# Side-chain changes in a minibinder against a Sanguibacter Hpt domain

The target was an Hpt domain-containing protein from Sanguibacter.

Target sequence: MTTGRGPELTVDAVDQRVLEELLHDLMDDVRTFERFVADYVALWSGRMSTLDAALDRSDLGAADTGVLSIRSSSIMLGAEQVAAISDRVLAAVRRSDCLSARAWLPDLDEAGTTACHELSLLLVQETHRGWVQPGQRP

Starting minibinder: DLEELLKELGIPPEQRPVLLRFIDIMMAEPGVTRPQLRAQLEEFFDEFGIDLDPEEIERIVDALM

The predicted pose of the binder on its target:
């Protein structure tokens, strides 16, 4: 018997298997899981604004740090397109190519906005609560 | 070893798997500096309600760098 009875939402901006693994790594702590997801969504626009401003002023150190923060949190949540685009931005930053790094930002924001939408739906629909194990077995 | 340090620092066992996963993700990035690693760990600890003083956080940074 699977814990998920409804169909998985089919727009795969966020990898549900990664989210399920995160909940398990949190020892099925639903409240902490929900807070981490909600914080990612709430912080997204600020993280994008900070990165955009850093690139605008050619602050490569701040840009590097901002991209790392986006990348690590996105991998934790299974937002793999965000992570992939973050790798492109980071590579450009590391070769001191602010123009190329800035060129990726619209794609980064679109991927992140899509991921945030899917994460918000997950929280409203409480899909993740079906992932909690009711004590092995069943 | 890192898991022993986390235990010594009093990080609850239920939070160690997610912290170790986060650390693996961070350390997979080439070129992470000490200030960046510290900032990421501080964000993580704040997010998960882990209250470590700066010296304790620095011990984790030392173990990873």
């Amino acid at each position: 018997m699977t814990t998920g009875r409804g169909p998985e939402l089919t727009v795969d901006a966020v990898d549900q298997r990664v989210l399920e693994e995160l909940l398990h790594d949190l020892m099925d702590d639903v409240r902490t899981f929900e807070r981490f997801v909600a914080d990612y969504v709430a912080l997204w626009s600020g993280r994008m604004s900070t990165l955009d401003a850093a690139l605008d002023r050619s602050d490569l150190g701040a840009a590097d740090t901002g991209v790392l923060s986006i990348r690590s949190s996105s991998i934790m949540l299974g937002a793999e397109q965000v992570a992939a685009i973050s790798d492109r931005v980071l590579a450009a930053v590391r070769r001191s190519d602010c123009l190329s790094a800035r060129a990726w930002l619209p794609d980064l924001d679109e991927a992140g906005t899509t991921a945030c939408h899917e994460l918000s739906l997950l929280l409203v629909q409480e899909t993740h609560r079906g992932w909690v194990q009711p004590g092995q077995r069943p | 070893d890192l898991e022993e340090l986390l235990k010594e620092l009093g990080i609850p066992p239920e939070q160690r798997p997610v912290l170790l996963r986060f650390i693996d993700i961070m350390m997979a990035e080439p070129g992470v500096t000490r200030p960046q690693l510290r900032a990421q760990l501080e964000e993580f600890f704040d997010e998960f309600g882990i209250d470590l003083d700066p010296e304790e956080i620095e011990r984790i940074v030392d173990a990873l760098m």

All structures and binding changes described here were computational predictions, not laboratory measurements.

## Round 1: binder positions 14, 29 and 47

Changing glutamate 14 to arginine, glutamate 29 to arginine and glutamate 47 to lysine lowered predicted affinity. Position 14, in helix 2, stayed against target Met27. Loop residue 29 traded its salt bridge with target Arg71 for one with Asp87, but brought positive charge near Arg71 and Arg94. In helix 3, Lys47 lost the glutamate's bonds to target Arg35 and its packing against Phe36 and Asp39, and approached the target's Arg47. Repulsion may have contributed, and the starting design remained the parent.

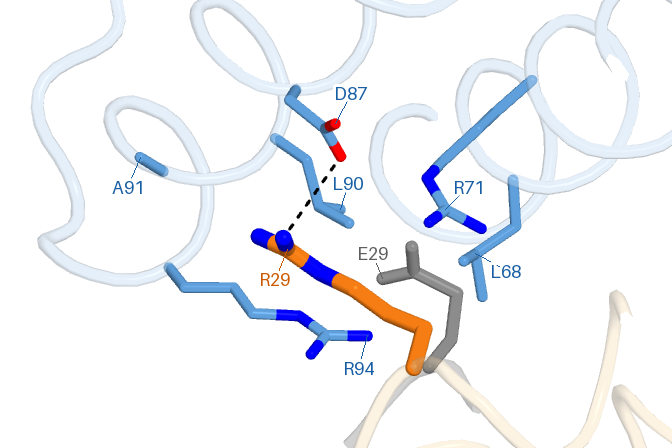
Glutamate 29 to arginine near target Arg71, Asp87 and Arg94, with the old side chain gray, the new one orange and target residues blue. Throughout, dashed lines are the polar contacts of just the one model drawn; a bond that most other predictions lack is treated as absent in the text.

## Round 2: binder positions 21, 29 and 31

Predicted affinity rose with arginine 21 to lysine, glutamate 29 to alanine and glycine 31 to asparagine. In helix 2, Lys21 kept the salt bridge to target Asp25 but lost the hydrogen bond to Met76's backbone. Ala29 gave up the salt bridge to target Arg71, while binder Ile25 gained a backbone hydrogen bond to that arginine. Loop residue 31 still only grazed target Arg94. Removing an acid near target Asp87 may have helped, though no change was isolated. All three entered the new parent.

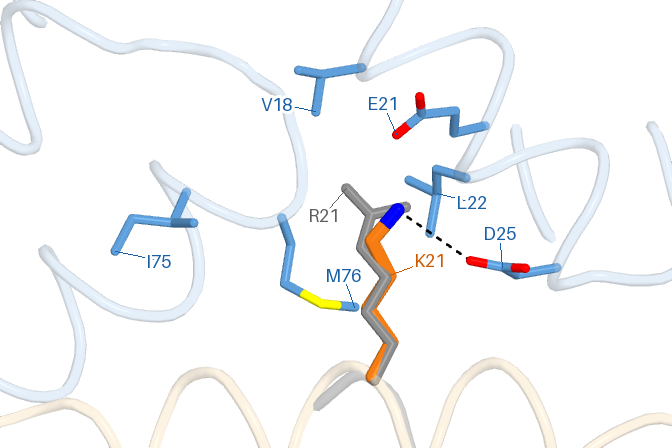
Arginine 21 to lysine, with target Asp25, Ile75 and Met76.

## Round 3: binder positions 25, 31 and 47

Isoleucine 25 to valine, asparagine 31 to serine and glutamate 47 to aspartate gave lower predicted affinity than the parent. In helix 2, Val25 still met target Ser72 and Ile75 but lost Met76 and the backbone bond to Arg71. Asp47 lost the salt bridge to target Arg35 and the packing against Phe36, yet stayed near acidic Asp39. Ser31 remained marginal. The shortened side chains at 25 and 47 probably lacked reach.

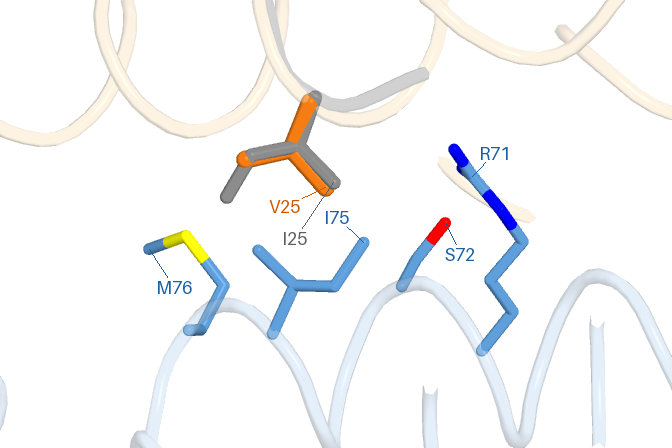
Isoleucine 25 to valine, with target Arg71, Ser72, Ile75 and Met76.

## Round 4: binder position 26

Methionine 26 to valine raised predicted affinity and was carried forward. Both side chains, in helix 2, merely brushed target Ser72, so the contacts did not explain the gain.

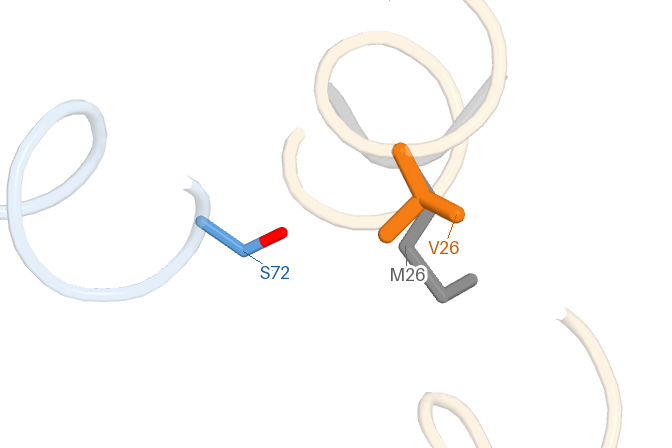
Methionine 26 to valine, beside target Ser72.

## Round 5: binder positions 17, 40 and 47

With proline 17 to glutamine, glutamine 40 to leucine and glutamate 47 to serine, predicted affinity was essentially unchanged. Position 17, in helix 2, stayed against target Asp25. In helix 3, Leu40 lay against target Leu68 and Ser69 but could not form the glutamine's hydrogen bonds to Ser69 and Ser72. Ser47 retained only target Phe36. New contacts, including binder Val18 with target Leu22 and binder Gln36 with target Thr65, may have offset these losses. The parent was kept.

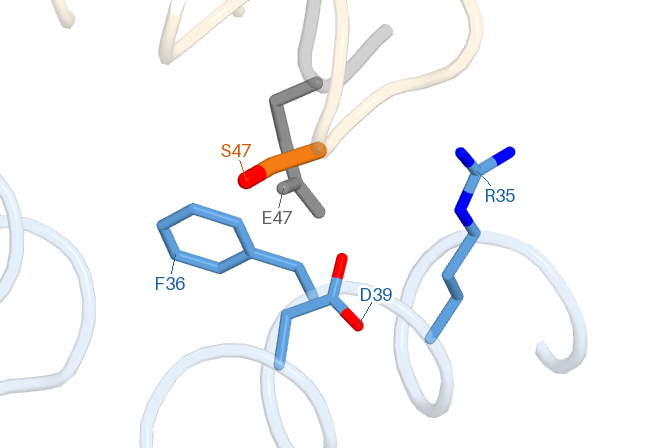
Glutamate 47 to serine, with target Arg35, Phe36 and Asp39.

## Round 6: binder positions 28, 30 and 43

Alanine 28 to phenylalanine, proline 30 to lysine and glutamate 43 to isoleucine reduced predicted affinity. Phe28, in helix 2, hardly engaged target Arg71, and loop residue 30 kept its backbone bond to target Arg94. In helix 3, nonpolar Ile43 lost the salt bridge to target Arg47 and the hydrogen bond to Ser69, while binder Gln40 let go of target Ser72. Disruption of this polar network was a plausible cause.

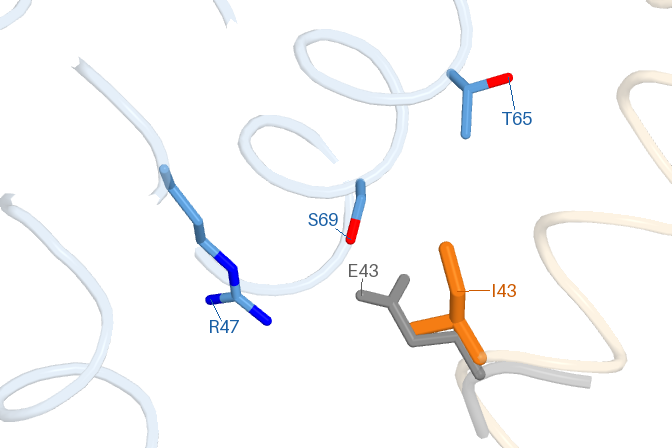
Glutamate 43 to isoleucine, with target Arg47, Thr65 and Ser69.

## Round 7: binder position 47

On its own, glutamate 47 to serine lowered predicted affinity. Serine kept the backbone bond to target Arg35 and contact with Phe36, but lost the salt bridge, which apparently outweighed any relief from leaving acidic Asp39. This suggested that the other changes in round 5 had compensated for the serine.

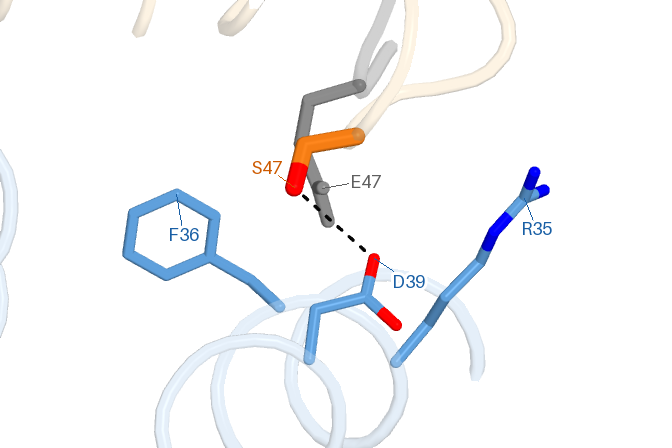
Glutamate 47 to serine as a single change, with target Arg35, Phe36 and Asp39.

## Round 8: binder position 25

Predicted affinity fell sharply with isoleucine 25 to leucine. Leucine retained target Arg71, Ile75 and Met76 but lost Ser72. Binder Gln40 also lost its bond to that serine, and binder Pro17 left target Asp25. Since these isomers differ only in branching, shape seemed to matter here beyond hydrophobicity.

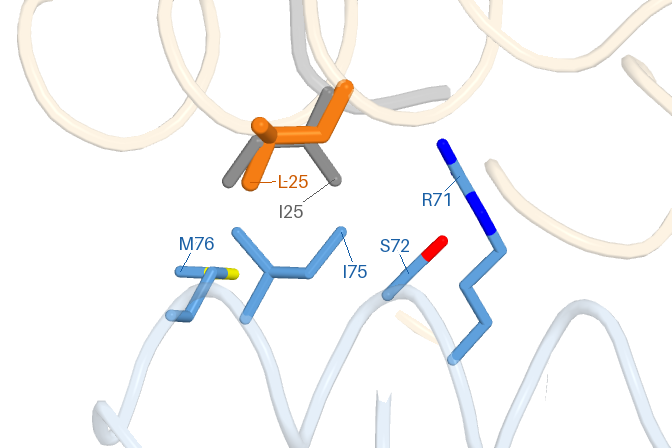
Isoleucine 25 to leucine, with target Arg71, Ser72, Ile75 and Met76.

## Round 9: binder position 14

Glutamate 14 to lysine left predicted affinity about level, and the parent stood. Either side chain rested against target Met27. An uncharged partner would be expected to tolerate a charge reversal, which hinted that round 1 had suffered mainly from its other changes.

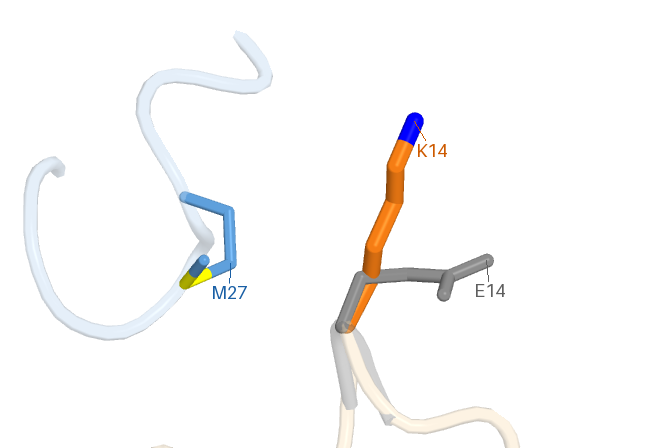
Glutamate 14 to lysine, beside target Met27.

## Round 10: binder positions 25, 29 and 40

Isoleucine 25 to tyrosine, alanine 29 to leucine and glutamine 40 to arginine gave much lower predicted affinity. The binder adopted a different pose. Tyr25 left target Ser72 and Ile75 for Phe36 and Asp39, keeping Met76, while Leu29 made only glancing contacts. Arg40 abandoned the target serines and paired with Asp39, close to positively charged Arg35. The larger side chains probably could not all fit the original arrangement.

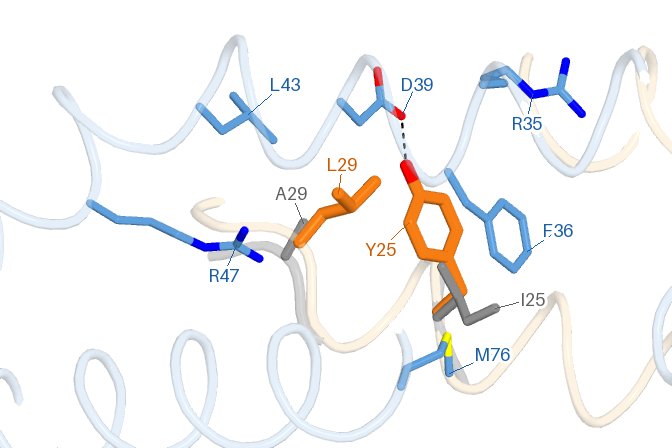
Isoleucine 25 to tyrosine and alanine 29 to leucine, with the old binder laid onto the new pose near target Phe36, Asp39, Leu43 and Met76.

## Round 11: binder position 13

Proline 13 to glutamate made no appreciable difference to predicted affinity and was not retained. Neither residue, in helix 2, contacted the target consistently, so the interface presumably had little to gain or lose.

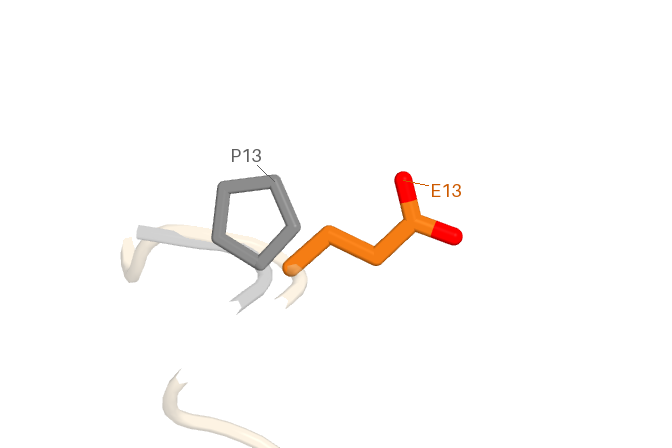
Proline 13 to glutamate, with no target residue close enough to draw.

## Round 12: binder positions 17, 29 and 31

A large drop in predicted affinity followed proline 17 to glutamate, alanine 29 to leucine and asparagine 31 to aspartate. Glu17 kept the contact with target Asp25 but set acid against acid. Leu29 gained packing against target Arg71 and Leu90, whereas Asp31 lost the faint contact with Arg94. Binder Phe48 also separated from target Leu26. Repulsion at 17 or crowding at 29 could have been responsible.

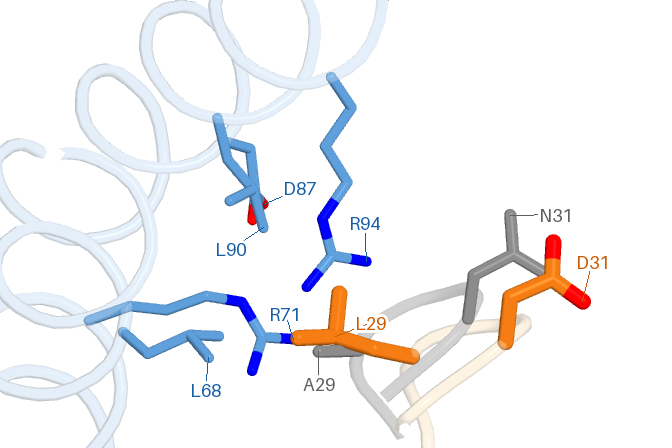
Alanine 29 to leucine and asparagine 31 to aspartate, with target Arg71, Leu90 and Arg94.

## Round 13: binder position 30

Predicted affinity held steady with proline 30 to serine, so the parent stayed. The hydrogen bond to target Arg94 persisted, as it had with lysine. It came from the binder's backbone, which likely explained why the side chain mattered little.

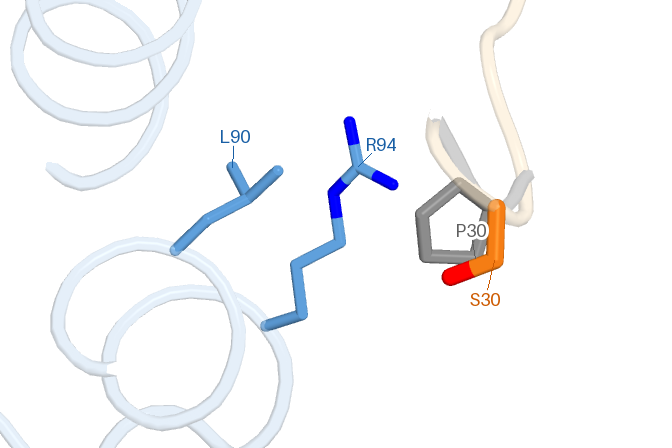
Proline 30 to serine, with target Leu90 and Arg94.

## Round 14: binder position 18

Valine 18 to phenylalanine made predicted affinity far lower. In helix 2, valine had rested against target Asp25 and Leu26, and the ring additionally reached Leu22 and Met76. However, binder Pro17 lost target Asp25 and binder Gln40 lost its bond to target Ser72. The extra bulk seemed to unsettle contacts elsewhere.

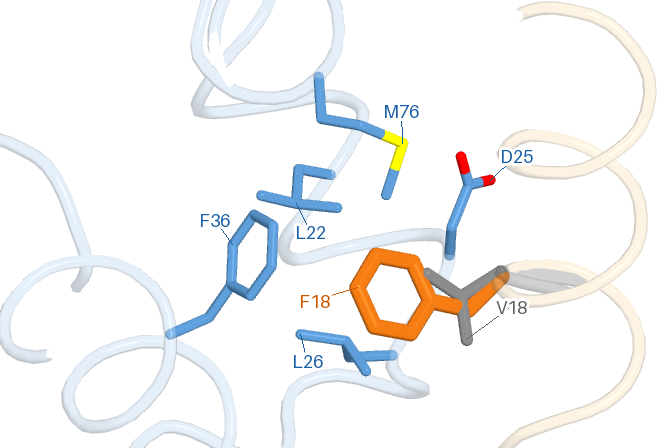
Valine 18 to phenylalanine, with target Leu22, Asp25, Leu26 and Met76.

## Round 15: binder position 40

Glutamine 40 to arginine, this time alone, cut predicted affinity steeply. Arginine lay against target Leu68 and Ser69 and bonded to Thr65's backbone, but lost the hydrogen bonds to Ser69 and Ser72. Leucine had also lacked those bonds in round 5 without a net penalty, so arginine's length or charge probably added to the cost.

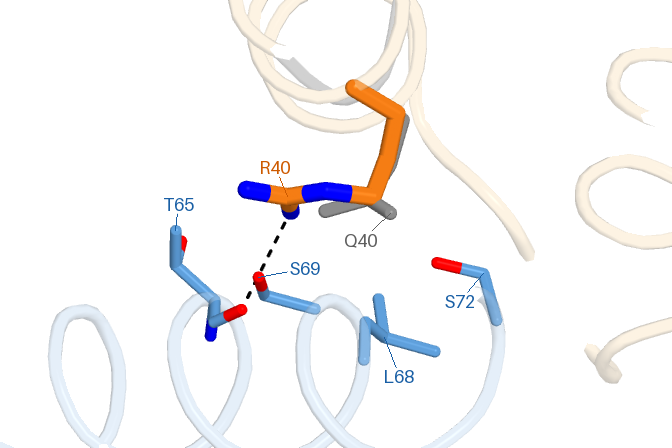
Glutamine 40 to arginine, with target Thr65, Leu68, Ser69 and Ser72.

## Round 16: binder positions 29, 40 and 47

Predicted affinity was lower with alanine 29 to glutamate, glutamine 40 to methionine and glutamate 47 to tyrosine. Glu29 formed a salt bridge with target Arg94 but lay near Asp87, and the backbone bonds from binder Ile25 and Pro30 disappeared. Met40 kept only target Leu68. Tyr47 hydrogen-bonded to target Asp39 and Arg35's backbone but lost the salt bridge. The new interactions apparently did not repay those displaced.

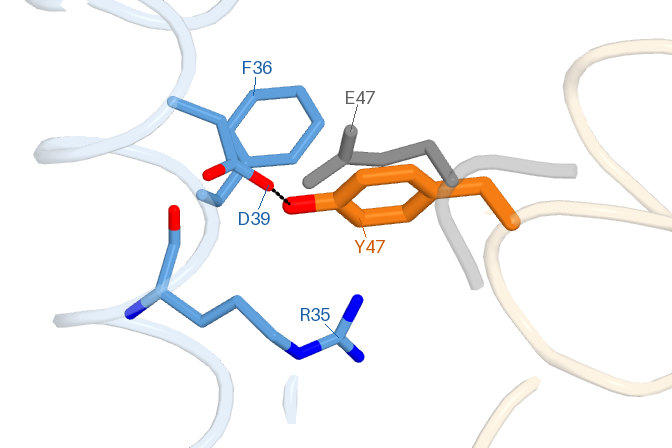
Glutamate 47 to tyrosine, with target Arg35, Phe36 and Asp39.

## Round 17: binder positions 26, 43 and 48

Valine 26 to lysine, glutamate 43 to alanine and phenylalanine 48 to proline left predicted affinity far below the parent's. No reliable binding arrangement emerged, so new contacts could not be assigned. Lysine introduced charge at a formerly nonpolar position, and alanine removed the partner of target Arg47. Proline replaced the ring that had covered target Leu26, Thr32 and Phe36, and may have distorted helix 3.

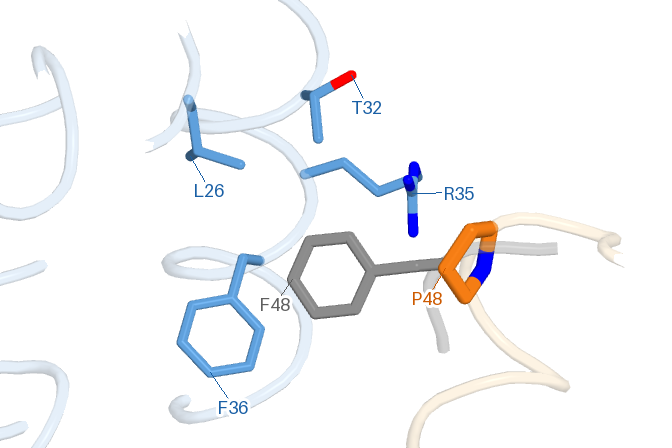
Phenylalanine 48 to proline, with the variant laid onto the earlier pose near target Leu26, Thr32 and Phe36.

## Round 18: binder position 17

Proline 17 to tyrosine lowered predicted affinity considerably. Tyrosine left target Asp25 for Met27, while binder Val18 and Phe22 gained contacts with target Leu22 and Ser72, respectively. The ring may have shifted helix 2, though the contacts did not clearly account for so large a loss.

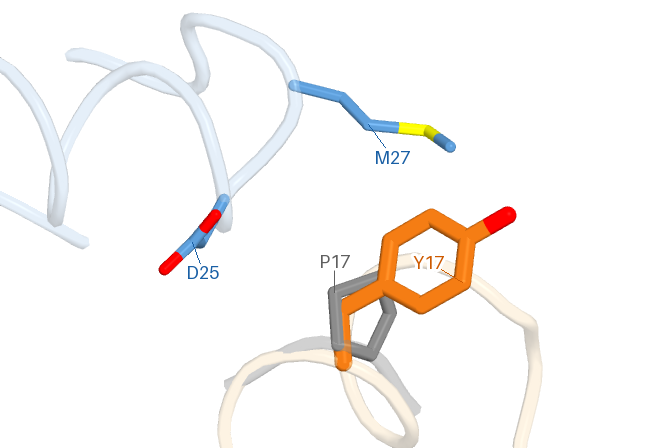
Proline 17 to tyrosine, with target Asp25 and Met27.

## The final design

The best design came from round 4 and carried arginine 21 to lysine, methionine 26 to valine, glutamate 29 to alanine and glycine 31 to asparagine. Its predicted affinity was far higher than the starting design's, and its interface was modelled with confidence.

Final sequence: DLEELLKELGIPPEQRPVLLKFIDIVMAAPNVTRPQLRAQLEEFFDEFGIDLDPEEIERIVDALM

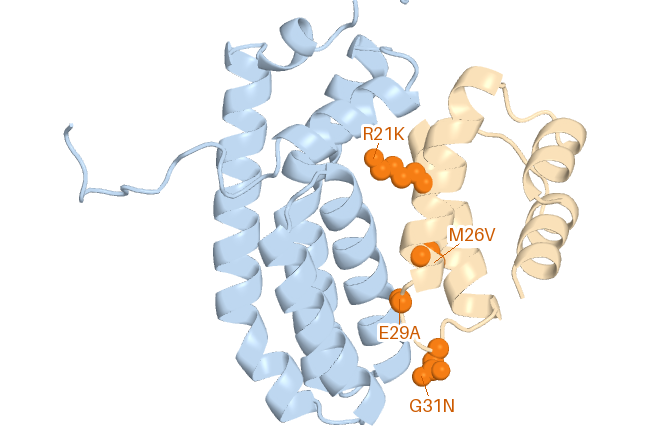
The whole final complex, with the target pale blue, the binder pale orange and side chains differing from the start as orange spheres.

## What the predictions favored

In binder helix 2, the predictions favored closely fitting nonpolar side chains: Ile25 across target Ser72, Ile75 and Met76, Val18 against target Leu26, and compact Pro17 beside target Asp25. Valine was preferred to methionine at 26. Binder Lys21 paired with target Asp25, and binder Phe22 covered target Met76, although position 22 was never varied. The best loop had a small residue at 29 and a backbone bond from position 30 to target Arg94.

In helix 3, the favored pattern was largely polar. Binder Gln36 bonded to target Asp64 and binder Gln40 to target Ser69 and Ser72, while glutamates at 43 and 47 reached target Arg47 and Arg35, respectively. Binder Phe48 covered the patch around target Leu26 and Phe36. The evidence for 43 and 48 came only from combined changes, and 36 was not varied.

Binder positions 13, 14 and 30 tolerated the single changes tried. The predictions argued against aromatic bulk at 17 or 18, replacing Ile25 even with leucine, arginine at 40, and giving up the salt bridge at 47. Extra contacts were no guarantee of higher predicted affinity when they displaced those already in place.